Biochemist: The target is a ubiquitin-like domain-containing protein from Solanaceae: MAGGPRIRIKVESPTSKFYTEVRGNSTVKELMKIIIKVWGDEYMSVYHKSTKMKSDQPLSAYHIKDGSIVKIKIFAEPPDEPPQRPTWTRQPLASGHST

The starting nanobody, numbered sequentially, is: QVQLVESGGGLVQAGGSLRLSCAVSGRISDDNNLGWFRQAPGKEREFVATINWGIGVMLYADSVKGRFTISRDTAKNMVFLQMNSLKIEDTALYYCAVATVPRKVADVRPGLFDYWGQGTQVTVSS

Here is the predicted structure of the unmutated complex.
């Protein structure tokens, strides 16, 4: 990488990974749109190291540079919603009925 | 119509490096996936690496992770595969391919790729 306008980052979920080109002034929201294109619509939070990144901030605000790793956490529901889980799409016994 | 011409194959010792190039003629859309596949004698064609033309999302087979890097030059309509730390089991005919029908970026099945090059041979010796 000759220090051009784009950087290459790694994106990791608990089970999978991919790489993507981004610009340092891209927003976290723009990165989340890429993740949705790769892995589908998920409720997610994105992290650099242990810092949760805010969607309206540029990646550079979190010191993301070439070779950086962004990790995601996936939720069954939007994180800001009350805990109400749908049982129709995945492990139905993962709902609040288990002992 | 899309045509693909691979180059850069050859004979190399284990631990060595090669860089494959793929010149693409014709129109490539931002939602197209381009990639490298390989086929060793007696084996099925297998995914090696892909890149989405527009957004630059890159995926790698587990067998080449950390050793191979896919890249593209959109101005020159080219795709590249940098192959480092080559192993004897990397010996194969390497194909460049394009998937022009919109699909999920992560879908790398060979049957979804509709244009293919003729292939370039990579032979890794001990």
């Amino acid at each position: 990488m000759a220090g051009g306008p784009r950087i290459r980052i790694k994106v990791e979920s608990p089970t999978s990974k991919f790489y993507t080109e981004v610009r340092g002034n891209s927003t976290v929201k723009e990165l989340m749109k890429i993740i949705i294109k790769v892995w589908g619509d998920e409720y997610m939070s994105v992290y650099h190291k242990s810092t949760k990144m805010k969607s309206d901030q540029p990646l550079s605000a979190y010191h993301i540079k070439d070779g950086s790793i962004v990790k995601i956490k996936i939720f069954a529901e939007p994180p800001d919603e009350p805990p109400q889980r749908p049982t129709w799409t995945r492990q139905p016994l993962a709902s609040g009925h288990s002992t | 119509q899309v045509q693909l011409v691979e180059s850069g194959g050859g004979l190399v010792q284990a631990g060595g490096s090669l860089r494959l190039s793929c010149a693409v003629s014709g129109r490539i859309s931002d939602d197209n996936n381009l990639g490298w596949f390989r086929q060793a004698p007696g084996k099925e064609r297998e995914f090696v690496a892909t890149i989405n033309w527009g957004i630059g999302v890159m995926l790698y087979a587990d067998s080449v992770k950390g050793r191979f890097t896919i890249s593209r030059d959109t101005a020159k309509n080219m795709v590249f595969l940098q192959m480092n730390s080559l192993k004897i089991e990397d010996t194969a005919l390497y194909y460049c391919a394009v998937a022009t029908v919109p699909r999920k970026v992560a879908d790398v099945r060979p049957g979804l790729f509709d244009y293919w090059g003729q292939g370039t041979q990579v032979t890794v010796s001990s």

Structural biologist: Every structure and binding effect we discuss is computed, and none is measured.

Biochemist: How does isoleucine in place of Val105, a CDR3 residue resting against target Val38, affect affinity?

Structural biologist: Predicted affinity rises greatly, making this the current lead. The binder shifts, and Ile105 meets target Lys37 and Val38 through packing and backbone hydrogen bonds. Binder Ala106 also bonds to Val38 and binder Lys104 reaches target Trp39, though some CDR2 contacts go. The larger side chain probably seats CDR3 better.

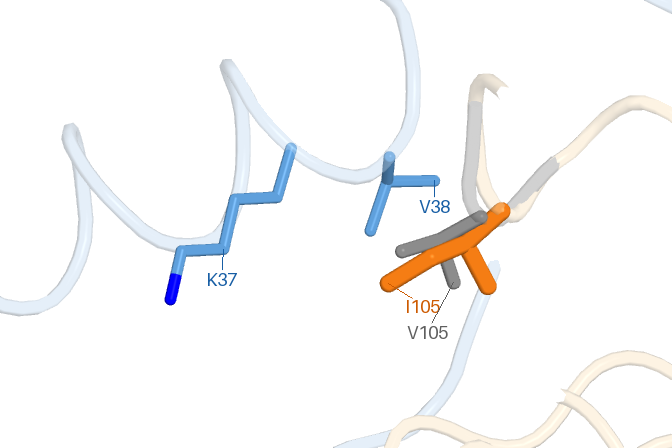
Isoleucine (orange) in place of Val105 (gray, overlaid on the new pose), with target Lys37 and Val38 (blue). Here and below, any dashes link polar atoms that lie close in one sampled model; the text follows the consensus of the predictions, so the two can differ.

Biochemist: In CDR2, Ile55 contacts target Ile34, and Gly56 grazes target Tyr19. Is leucine in place of Ile55, with serine in place of Gly56, better, worse or a tie?

Structural biologist: Better, as predicted, and both carry forward. Leu55 brushes target Thr20 and Lys37, and Ser56 skims target Tyr19 through Glu21. These light contacts don't explain the gain.

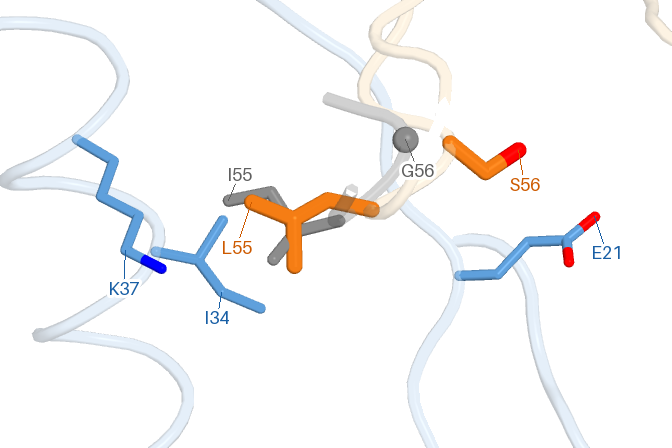
Leucine and serine in place of Ile55 and Gly56, with target Glu21, Ile34 and Lys37.

Biochemist: Binder Asn52 has no lasting target contact. Does histidine in its place, with glycine in place of the lightly touching Ser56, help the binder stick?

Structural biologist: Yes, modelled binding improves, and this becomes the current lead. His52 also finds no steady partner, but binder Arg72 gains a salt bridge to target Glu21. Either swap could be responsible.

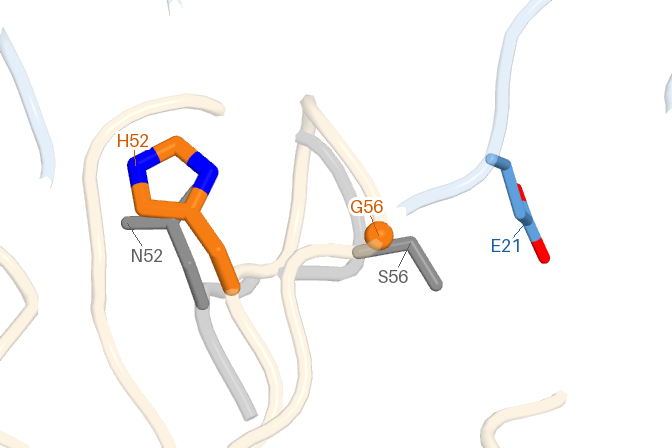
Histidine and glycine in place of Asn52 and Ser56, with target Glu21.

Biochemist: Leu55 now grazes target Thr20, Glu21, Ile34 and Lys37, while Ala106 nestles against target Val38. Is binding better with glycine in place of Leu55 and leucine in place of Ala106?

Structural biologist: No, it's predicted to be far worse. No reliable binding arrangement emerges, so lost hydrophobic bulk at 55 and crowding at 106 are only guesses.

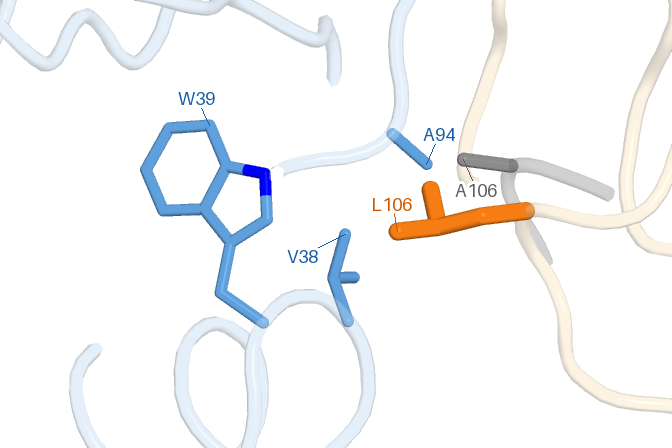
Leucine in place of Ala106, with target Val38, Trp39 and Ala94.

Biochemist: What's the verdict on serine in place of Leu55, plus isoleucine in place of Val57, which lies against target Phe18 and Val38?

Structural biologist: Unfavourable, with much weaker predicted binding. The binder shifts, and its Arg72 bridge breaks. Ile57 adds contact with target Ile34, while Ser55 holds nothing steadily. Losing leucine may matter, as may the extra bulk at 57.

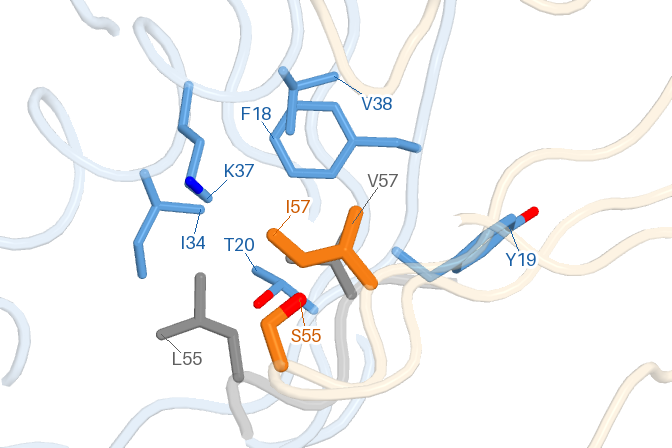
Serine and isoleucine in place of Leu55 and Val57, with target Phe18, Ile34 and Val38.

Biochemist: Evaluate tyrosine in place of Leu55, with methionine in place of Ile105, the partner of target Lys37 and Val38.

Structural biologist: Computed affinity drops sharply. Tyr55 leans on target Ile34 and Lys37, and Met105 keeps isoleucine's contacts, but binder Asp62 loses its salt bridge to target Lys17. The local contacts don't explain so large a drop.

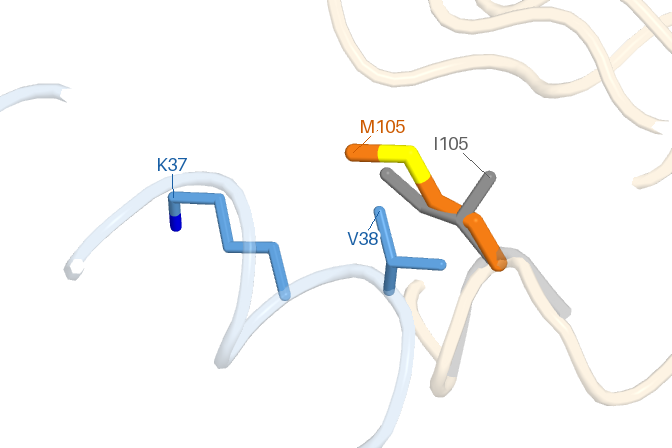
Methionine in place of Ile105, with target Lys37 and Val38.

Biochemist: Binder Met58 lies across target Arg8 and Tyr19. How would you tag threonine in its place, together with isoleucine in place of Leu55?

Structural biologist: Worse, by prediction. Ile55 contacts target Ile34. Thr58 keeps the backbone hydrogen bond to target Tyr19 but loses the packing, and the binder's Arg72 bridge goes. Threonine may be too short to cover those strands, though its effect isn't isolated.

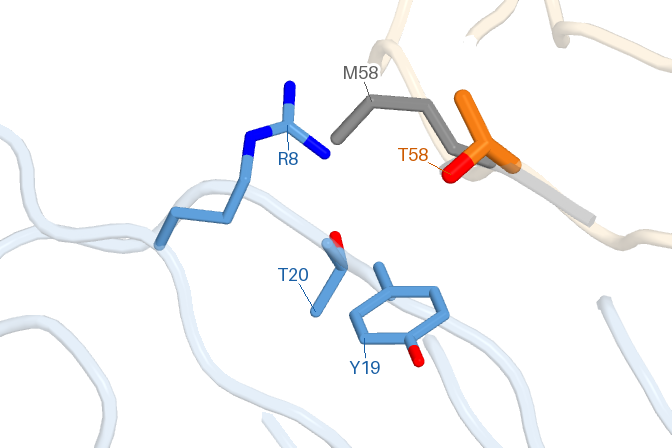
Threonine in place of Met58, with target Arg8, Tyr19 and Thr20.

Biochemist: Does arginine in place of Val57, beside target Phe18 and Val38, make the binder stick better?

Structural biologist: No, predicted binding is far worse, with no dependable placement on the target. A long, charged side chain probably fits poorly in that hydrophobic patch.

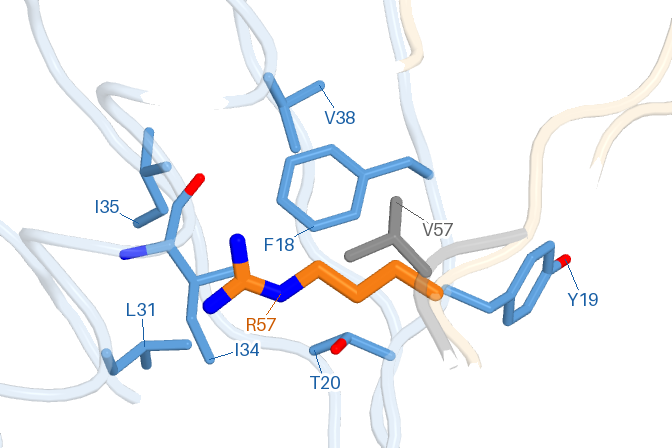
Arginine in place of Val57, overlaid on the earlier pose, with target Phe18, Ile34 and Val38.

Biochemist: Is binding better with just serine in place of Leu55, given how lightly leucine touches the target?

Structural biologist: No, it's computed to be far worse, although Ser55 makes a backbone hydrogen bond to target Thr20. Leucine may shield the nearby surface or shape CDR2. This swap could also account for the earlier loss alongside Ile57.

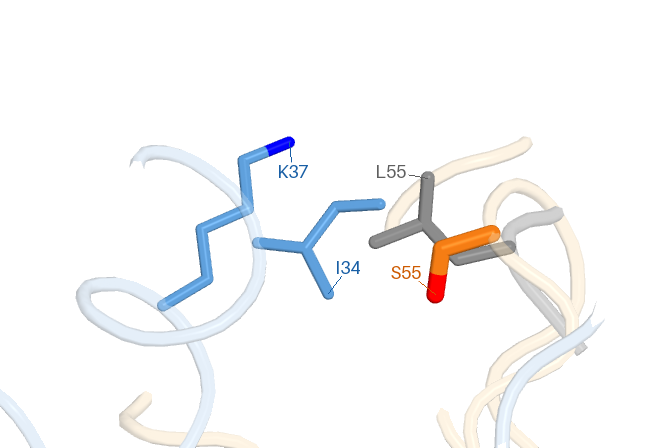
Serine in place of Leu55, with target Ile34 and Lys37.

Biochemist: What's the verdict on asparagine in place of Leu55 and arginine in place of Ile105, both neighbours of target Lys37?

Structural biologist: Strongly unfavourable for predicted binding. There is no trustworthy structure to read, but making both hydrophobic residues polar plausibly spoils the fit along the target helix.

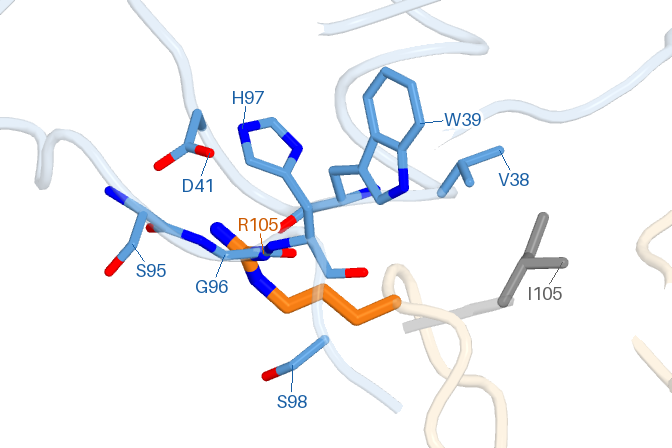
Arginine in place of Ile105, overlaid on the earlier pose, with target Val38, Trp39 and Asp41.

Biochemist: Gly56 only skims target Tyr19 through Glu21. What does tyrosine in its place do to affinity?

Structural biologist: Predicted affinity decreases. Tyr56 contacts target Arg6 and Glu21 and adds backbone hydrogen bonds. However, the binder's Arg72 bridge breaks and its Met58 leaves target Arg8, which may outweigh those gains.

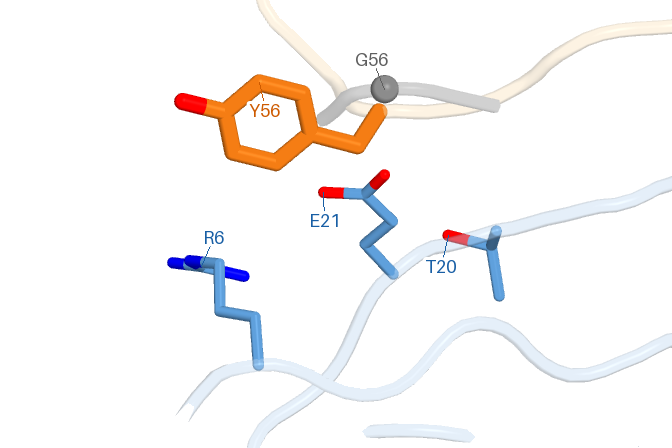
Tyrosine in place of Gly56, with target Arg6, Thr20 and Glu21.

Biochemist: Better, worse or tie: threonine in place of Gly56, with isoleucine in place of Lys104, which rests on target Trp39 and Gly40?

Structural biologist: Worse, in the prediction. Ile104 keeps those contacts, while Thr56 meets target Glu21 and the Arg72 bridge disappears again. A side chain at binder position 56 may obstruct that pairing, though Ile104 could contribute.

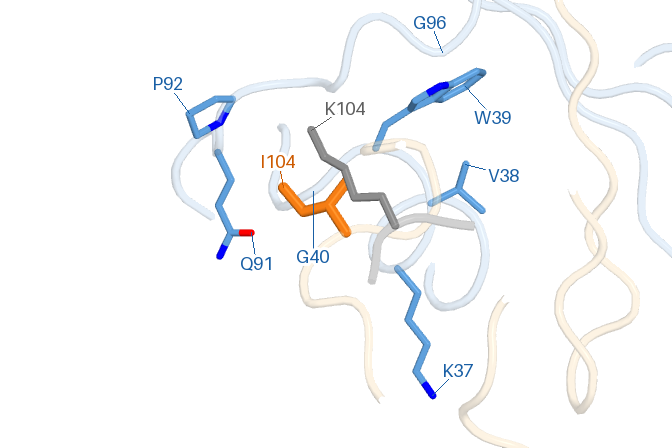
Isoleucine in place of Lys104, with target Trp39 and Gly40.

Biochemist: Is binding better with valine in place of Leu55 and aspartate in place of Ala106, whose backbone bonds to target Val38?

Structural biologist: No, it's expected to be much worse. Val55 sits against target Ile34 and Lys37. Asp106 still touches Val38 but loses the hydrogen bond, and Ile105 loses its bond to target Lys37. A charge beside this hydrophobic surface may unsettle CDR3.

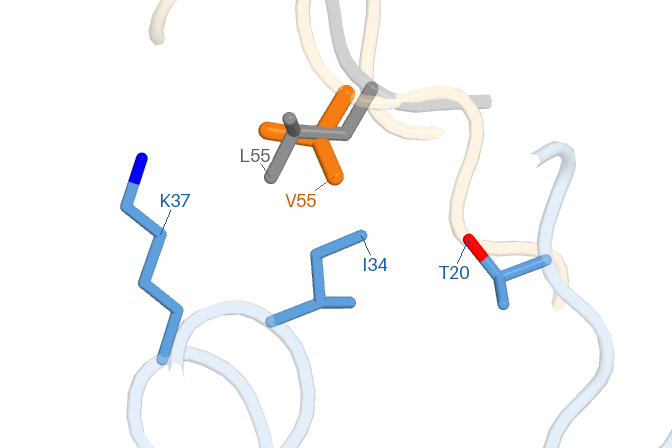
Valine in place of Leu55, with target Thr20, Ile34 and Lys37.

Biochemist: And the verdict on valine in place of both Leu55 and Ile105, along that same target helix?

Structural biologist: Unfavourable, with far weaker modelled binding. Both valines touch the helix, as does binder His52, but positions 105 and 106 lose their backbone bonds, and Lys104 leaves target Trp39. That reverses the first design's gains, suggesting isoleucine's extra carbon matters, though Val55 may share the blame.

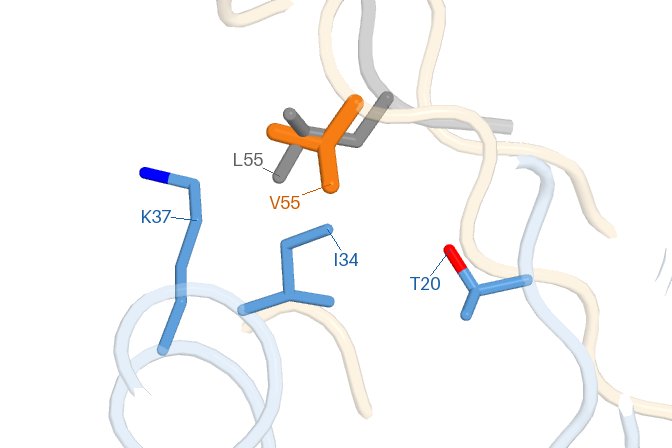
Valine in place of Leu55, with target Thr20, Ile34 and Lys37.

Biochemist: Evaluate serine in place of Met58, which pairs with target Tyr19, and glutamine in place of Ile105, on target Lys37 and Val38.

Structural biologist: Predicted affinity falls steeply. The binder moves, and Ser58 bonds to target His97 instead. Gln105 keeps its backbone bonds but stops packing against Lys37. Despite new helix contacts elsewhere, binder Leu59, Tyr60 and Asp62 release the target strand, which probably costs more.

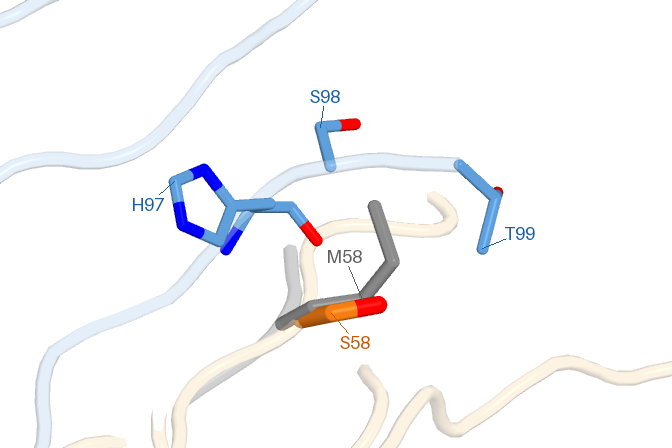
Serine in place of Met58, the old binder overlaid on the new pose, with target His97, Ser98 and Thr99.

Biochemist: Does proline in place of Ala106, the backbone partner of target Val38, improve the grip?

Structural biologist: No, computed binding is far worse, and no convincing arrangement appears. Proline lacks an amide hydrogen and restricts the backbone, so it probably disrupts that pairing.

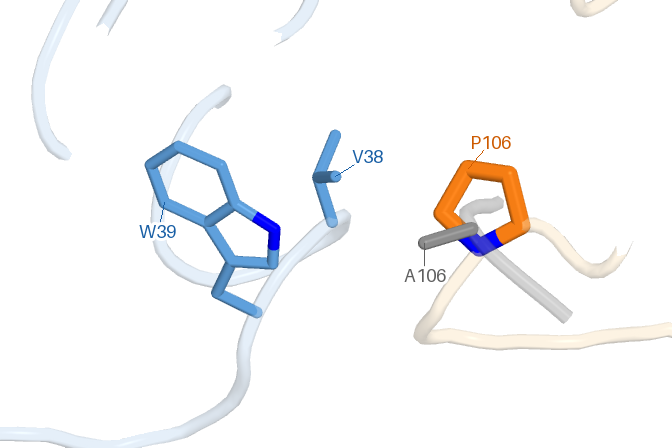
Proline in place of Ala106, with target Val38 and Trp39.

Biochemist: Which design is best overall?

Structural biologist: The third, with histidine in place of Asn52, leucine in place of Ile55 and isoleucine in place of Val105. Its interface is confidently modelled, and it is predicted to bind far better than the start: QVQLVESGGGLVQAGGSLRLSCAVSGRISDDNNLGWFRQAPGKEREFVATIHWGLGVMLYADSVKGRFTISRDTAKNMVFLQMNSLKIEDTALYYCAVATVPRKIADVRPGLFDYWGQGTQVTVSS

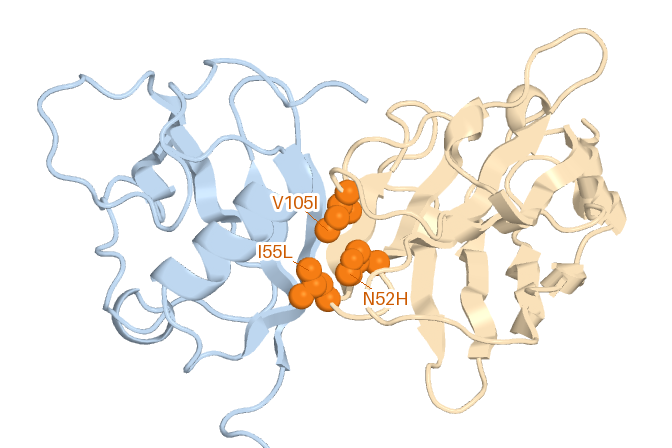
The final complex, with the target pale blue, the binder pale orange and changed side chains as orange spheres.

Biochemist: What does this target want from a binder?

Structural biologist: The predictions favour holding its helix and strand together. At target Lys37 through Gly40, they favour hydrophobic Ile105 and small Ala106, both making backbone hydrogen bonds, with Lys104 packed alongside.

Along the strand, they favour compact, nonpolar Val57 and Leu59 on target Phe18, with long Met58 and aromatic Tyr60 on target Tyr19. Salt bridges flank this patch, from binder Asp62 to target Lys17 and binder Arg72 to target Glu21. Leucine is preferred at 55 despite its light contacts, and glycine at 56, while His52's own contribution is unresolved.

Single swaps argue against serine at 55, tyrosine at 56, arginine at 57 and proline at 106. Paired swaps caution, less firmly, against short polar residues at 58, replacing Ile105, and bulk or charge at 106. The predictions favour preserving the existing packing and bonds over adding contacts that displace them.